Designing a nanobody against a LysR substrate-binding domain protein

The target is a LysR substrate-binding domain-containing protein from Streptosporangiaceae, and the sequence used here may be just one domain of it. The site centers on a helix with both acidic and hydrophobic side chains, plus neighboring strands and a loop.

Target sequence: MPSFVTALGDRRFDLALAYLPFGDQAAWDVVDARADRVVQVLTSAYAAPDGPRPPLPDRPRLILGWHPTGRWHTPEEVSAAALELAFSGDDAVLGVTRPWGDRPA

The binder is a nanobody (VHH) of 119 residues, with this starting sequence: QVKLQESGGGLVQPGGSLRLSCASSVPVSTLARVGWYRQAPGKQRELVAGINIFGNITYADSVKGRFTISRDDAKNTVFLQMNSLTTEDTAVYYCNARKATLLRPDDYWGQGTQVTVSS

Residues are numbered sequentially along each chain, not by an antibody scheme. At the start, the binder touches the helix with Ser29 and Thr30 in CDR1, Ile53 and Phe54 in CDR2, and Ala100 in CDR3, while its framework residue Asp73 hydrogen-bonds to the target's His67. Every structure and outcome here comes from computer modeling, not measurement. Each variant is built from and compared with the parent sequence, meaning the best design up to that point.

1. After I53K + T101V, the predicted affinity for the target is much lower. In the parent, the binder's Ile53 rests on the target's Ala80 and Ala81, while Thr101 in CDR3 only grazes the target's Leu83 and Phe87. The variant has no reliable binding pose. Two alanines offer nothing to offset a lysine's charge, which may be the trouble, but the edits cannot be judged separately.

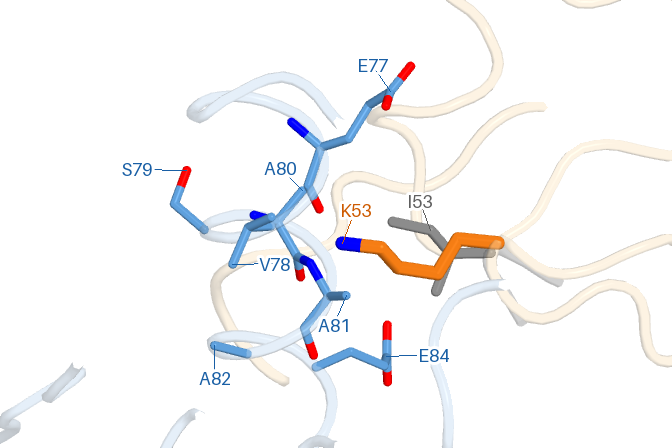
I53K, laid onto the parent's pose near the target's Ala80 and Ala81, with the old side chain gray, the new one orange and target residues blue. Throughout, dashed lines are the polar contacts of just the one model drawn; a bond that most other predictions lack is treated as absent in the text.

2. Predicted binding after S29G is worse than that of the parent sequence. The binder's Ser29 lies against the target's Glu77 and hydrogen-bonds to it; with glycine, the model finds no convincing placement. Losing the hydroxyl and loosening the loop could both contribute.

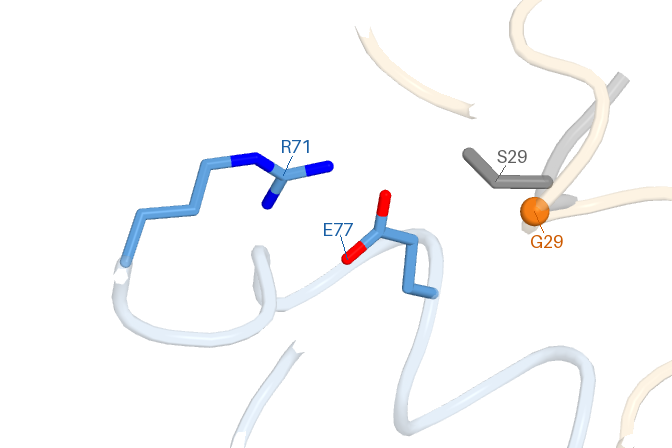
S29G beside the target's Arg71 and Glu77.

3. Introduced into this binder, S29T is predicted to be roughly neutral for binding. Threonine keeps a hydroxyl and preserves both the hydrogen bond and the packing with the target's Glu77. The binder's Phe54 also picks up the target's Leu62 and Leu94, and Ala100 reaches the target's Phe87, but these additions bring no clear benefit. Serine stays.

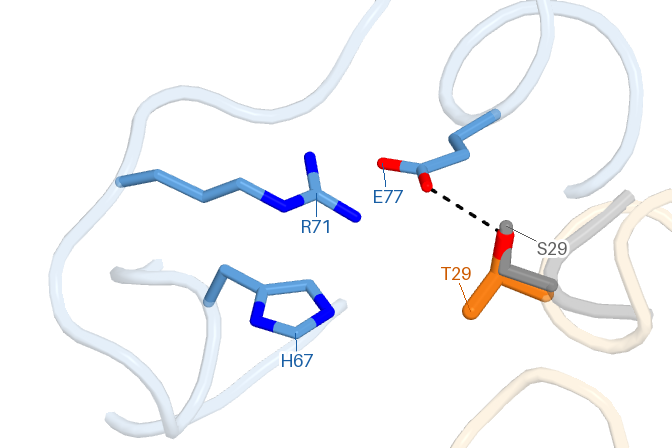
S29T with the target's His67, Arg71 and Glu77.

4. The calculations indicate that S29Y + T30S disfavors complex formation. The parent's Ser29 bonds to the target's Glu77, and its Thr30 sits against the target's Glu76 and Glu77, but the variant's pose is uncertain. Tyrosine carries its hydroxyl much farther from the backbone, and serine lacks threonine's methyl group, so either might spoil the fit.

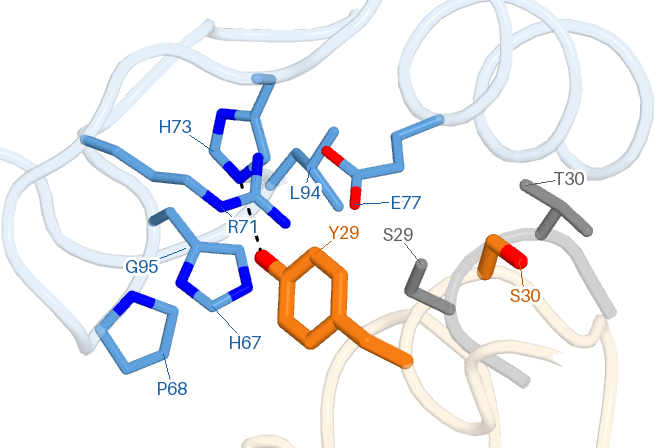
S29Y + T30S near the target's His67, Arg71 and Glu77.

5. After T30I + A32Q, the computed affinity drops sharply. Isoleucine removes the binder's Thr30 hydroxyl from beside the target's Glu76 and Glu77, while glutamine replaces Ala32, a CDR1 residue that only brushes the target's Glu84. No dependable complex emerges. A greasy side chain between two acids is a plausible liability, though the glutamine could also be responsible.

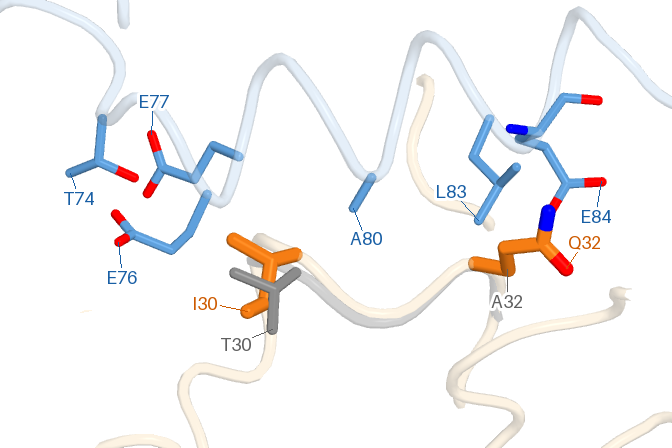
T30I + A32Q, laid onto the parent's pose by the target's Glu76, Glu77 and Glu84.

6. Modeled binding after V28I + A32I is better than that of the parent sequence. The binder's position 28 makes no lasting target contact as either valine or isoleucine. Ile32, however, packs against the target's Glu84, which alanine hardly reached, and the binder's Phe54 gains contact with the target's Leu94. Glutamate has a nonpolar stem, so Ile32 may be filling a gap beside it, although Ile28 could help by shaping the loop. Both edits are carried into the new parent sequence.

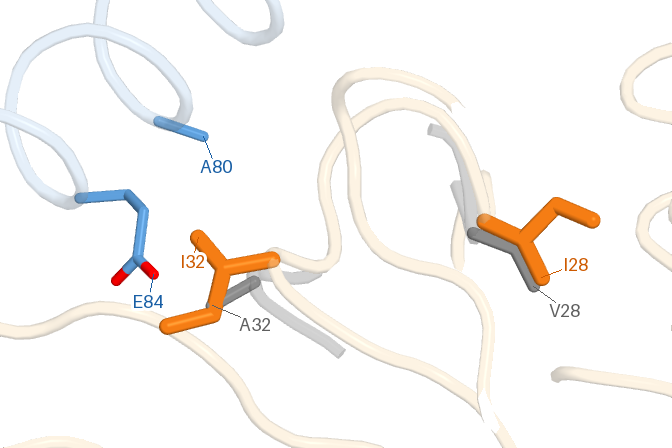
V28I + A32I with the target's Ala80 and Glu84.

7. In this binder, T30K is a major setback for predicted binding. Lysine might seem a natural partner for the target's Glu76 and Glu77, yet Thr30's packing against them gives way to a complex the model cannot place with confidence. Perhaps the space suits a short side chain better than a long, charged one.

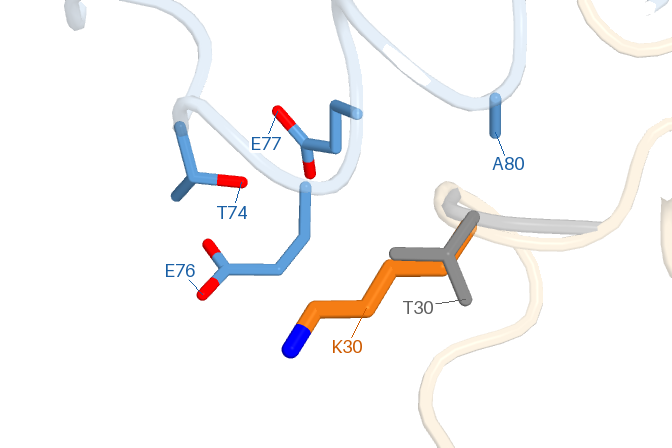
T30K beside the target's Glu76 and Glu77.

8. The calculations indicate that T30I + F54Y strongly disfavors the complex. In the current parent, the binder's Phe54 nestles among the target's Leu62, Ala81, Leu85, Ala92 and Leu94, a hydrophobic pocket between helix and strands. Tyrosine would bring a hydroxyl into that pocket, while Ile30 again takes one away from beside the target's Glu76 and Glu77. The resulting pose is unreliable, and either edit could be the cause.

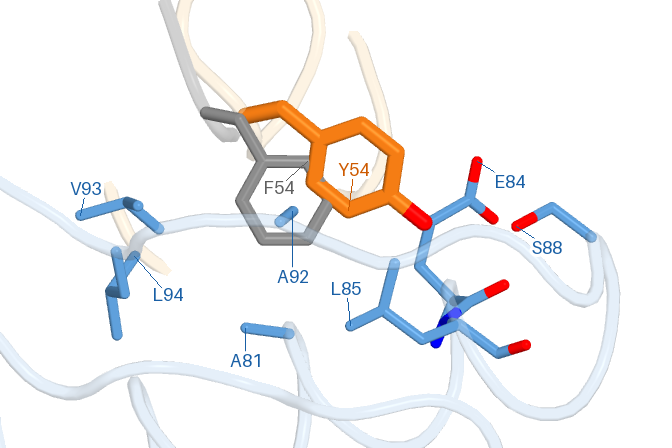
F54Y, laid onto the parent's pose among the target's Ala81, Leu85, Ala92 and Leu94.

9. After F54H, the expected affinity is far lower. Histidine is aromatic, but smaller and more polar than phenylalanine, and no well-defined arrangement replaces the old pocket contacts. The target's leucines and alanines probably offer its ring nitrogens too little to make up for leaving water.

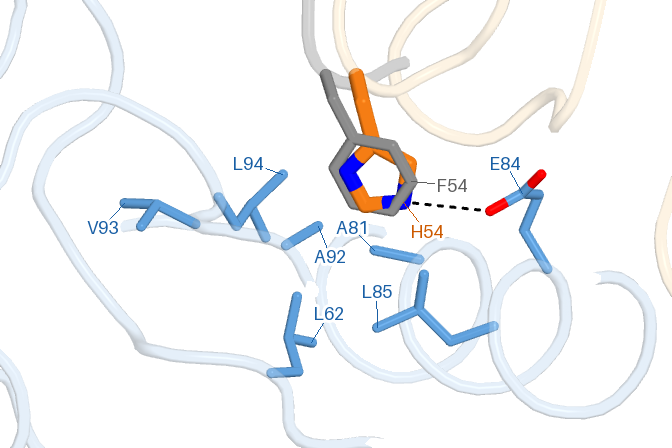
F54H among the target's Leu62, Ala81, Leu85, Ala92 and Leu94.

10. Predicted binding after F54I is much worse than that of the parent sequence. Isoleucine keeps the position nonpolar, yet this variant also lacks a credible pose. Hydrophobicity alone seems insufficient: the target's pocket may need the reach and flat shape of a phenyl ring.

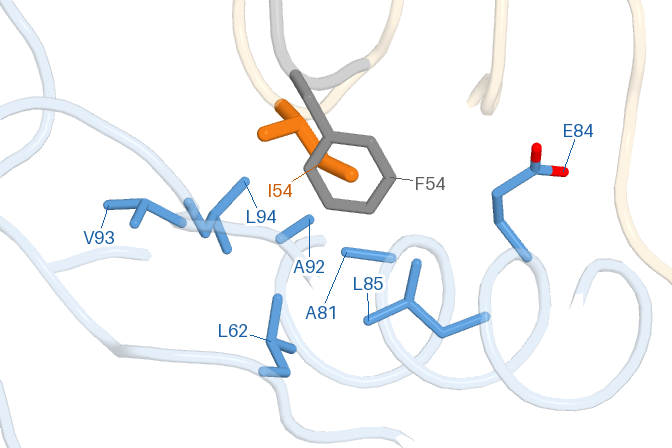
F54I with the target's Leu62, Ala81, Leu85, Ala92 and Leu94.

11. Introduced into this binder, I53L is a setback for computed binding. Leucine touches the target's Ala80 and Ala81 just as isoleucine does, so the contacts do not explain the loss. The different branching might fit the helix or the binder's own loop less well.

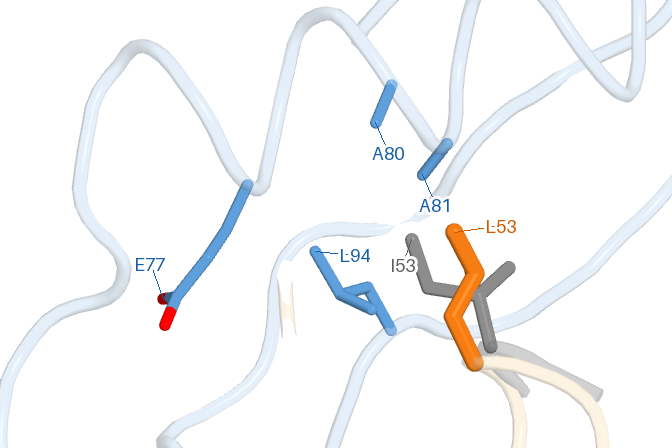
I53L next to the target's Ala80 and Ala81.

12. The model indicates that A100K + L102T heavily disfavors complex formation. The parent's Ala100 and Leu102, both in CDR3, lean on the target's Leu83, whereas the variant has no trustworthy placement. Adding a charge and trading leucine for a smaller, polar residue could each undermine this nonpolar contact.

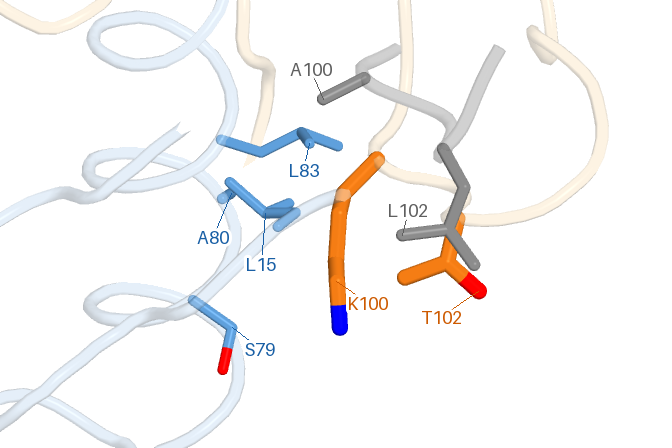
A100K + L102T near the target's Leu15, Ala80 and Leu83.

13. After A100L, the predicted affinity falls steeply. Leucine should be chemically compatible with the target's Leu83, which the binder's Ala100 touches, but the model no longer settles on a pose. Together with the lysine variant, this suggests that position 100 has little room to spare.

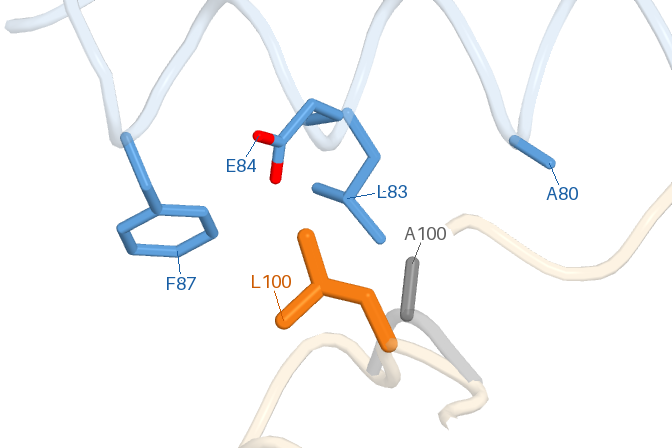
A100L with the target's Leu83, Glu84 and Phe87.

14. Computed binding after F54W + L102W is far worse than that of the parent sequence. Bulky indole rings replace the binder's Phe54 in the hydrophobic pocket and Leu102 against the target's Leu83, leaving the binding mode unresolved. Crowding at either place is a reasonable guess.

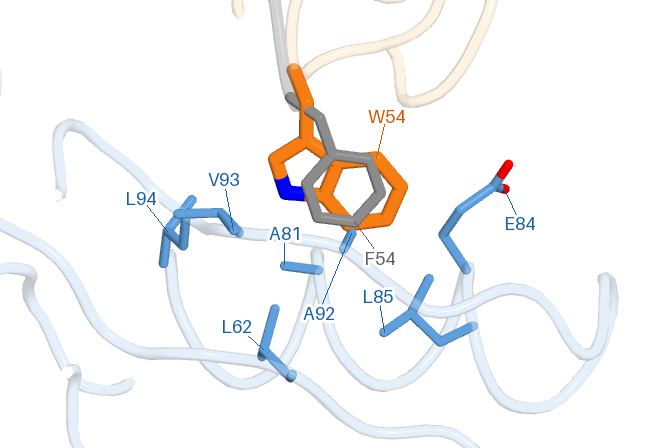
F54W among the target's Leu62, Ala81, Leu85, Ala92 and Leu94.

15. In this binder, S29R is predicted to be a severe setback. Arginine could in principle form a salt bridge with the target's Glu77, but serine's hydrogen bond is exchanged for a pose too uncertain to interpret. The side chain may be too long, and the target's nearby Arg71 may repel it.

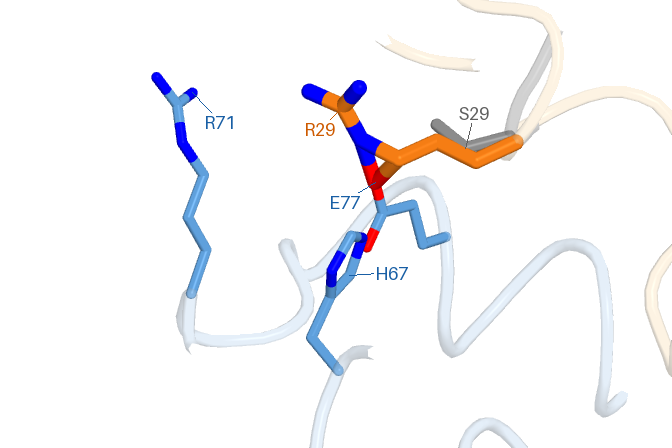
S29R near the target's His67, Arg71 and Glu77.

16. The calculations indicate that P105R strongly favors complex formation. Pro105, in the binder's CDR3, has no consistent contact with the target, whereas Arg105 forms a salt bridge with the target's Glu84 and packs against its Phe87. The binder's Ala100 also shifts from the target's Leu83 to Phe87. Arginine probably suits this spot because it can meet an acid and an aromatic ring at once, without replacing a side chain that was already engaged. The edit joins the parent sequence.

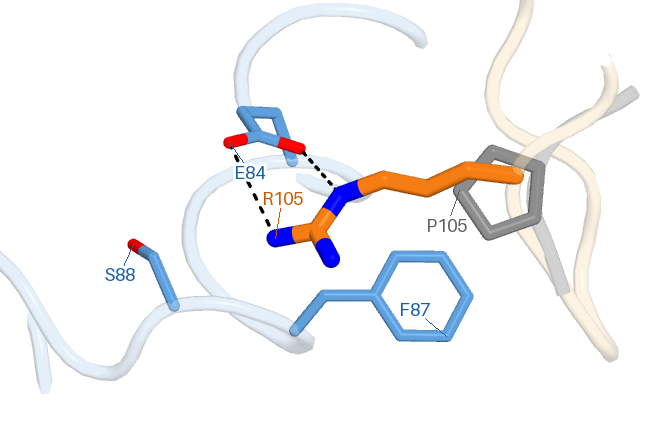
P105R with the target's Glu84, Phe87 and Ser88.

17. After S29H, the modeled affinity is lower. Histidine still touches the target's Glu77 but loses serine's hydrogen bond. The binder's Thr30 also lets go of Glu77, and its Asp73 loses both its hydrogen bond and its packing with the target's His67. The larger ring seems to push this edge of the interface apart, and the edit is dropped.

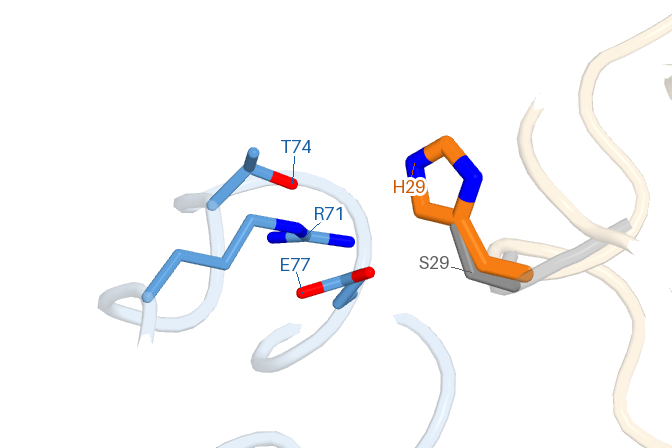
S29H beside the target's Arg71, Thr74 and Glu77.

The best design overall carries V28I + A32I + P105R. Its modeled interface is confident, and it is predicted to bind far better than the starting nanobody.

Final sequence: QVKLQESGGGLVQPGGSLRLSCASSVPISTLIRVGWYRQAPGKQRELVAGINIFGNITYADSVKGRFTISRDDAKNTVFLQMNSLTTEDTAVYYCNARKATLLRRDDYWGQGTQVTVSS

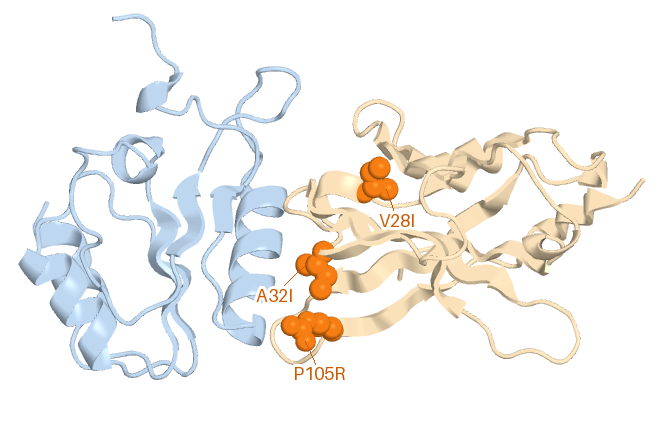
The final complex, with the target pale blue, the binder pale orange and the side chains that differ from the start as orange spheres.

So what does this target want? The predictions favor a small hydroxyl-bearing residue, serine or threonine, at binder position 29 to hydrogen-bond with the target's Glu77, with Thr30 alongside and Asp73 bonded to the target's His67. They favor Ile53 over the target's Ala80 and Ala81, and Phe54 in the pocket lined by the target's Ala81, Leu85, Ala92 and Leu94. Farther along the helix, they favor a small Ala100 against the target's Phe87, Arg105 engaging both Glu84 and Phe87, and Ile32 against Glu84, though Ile32 is only assessed together with Ile28.

The predictions argue against glycine or bulky residues at binder position 29, larger side chains at 100, and even conservative replacements at 53 and 54. They also warn against adding positive charge simply because an acid is near: it fares poorly at positions 29 and 30, and pays off at 105, where it creates new contacts with the target.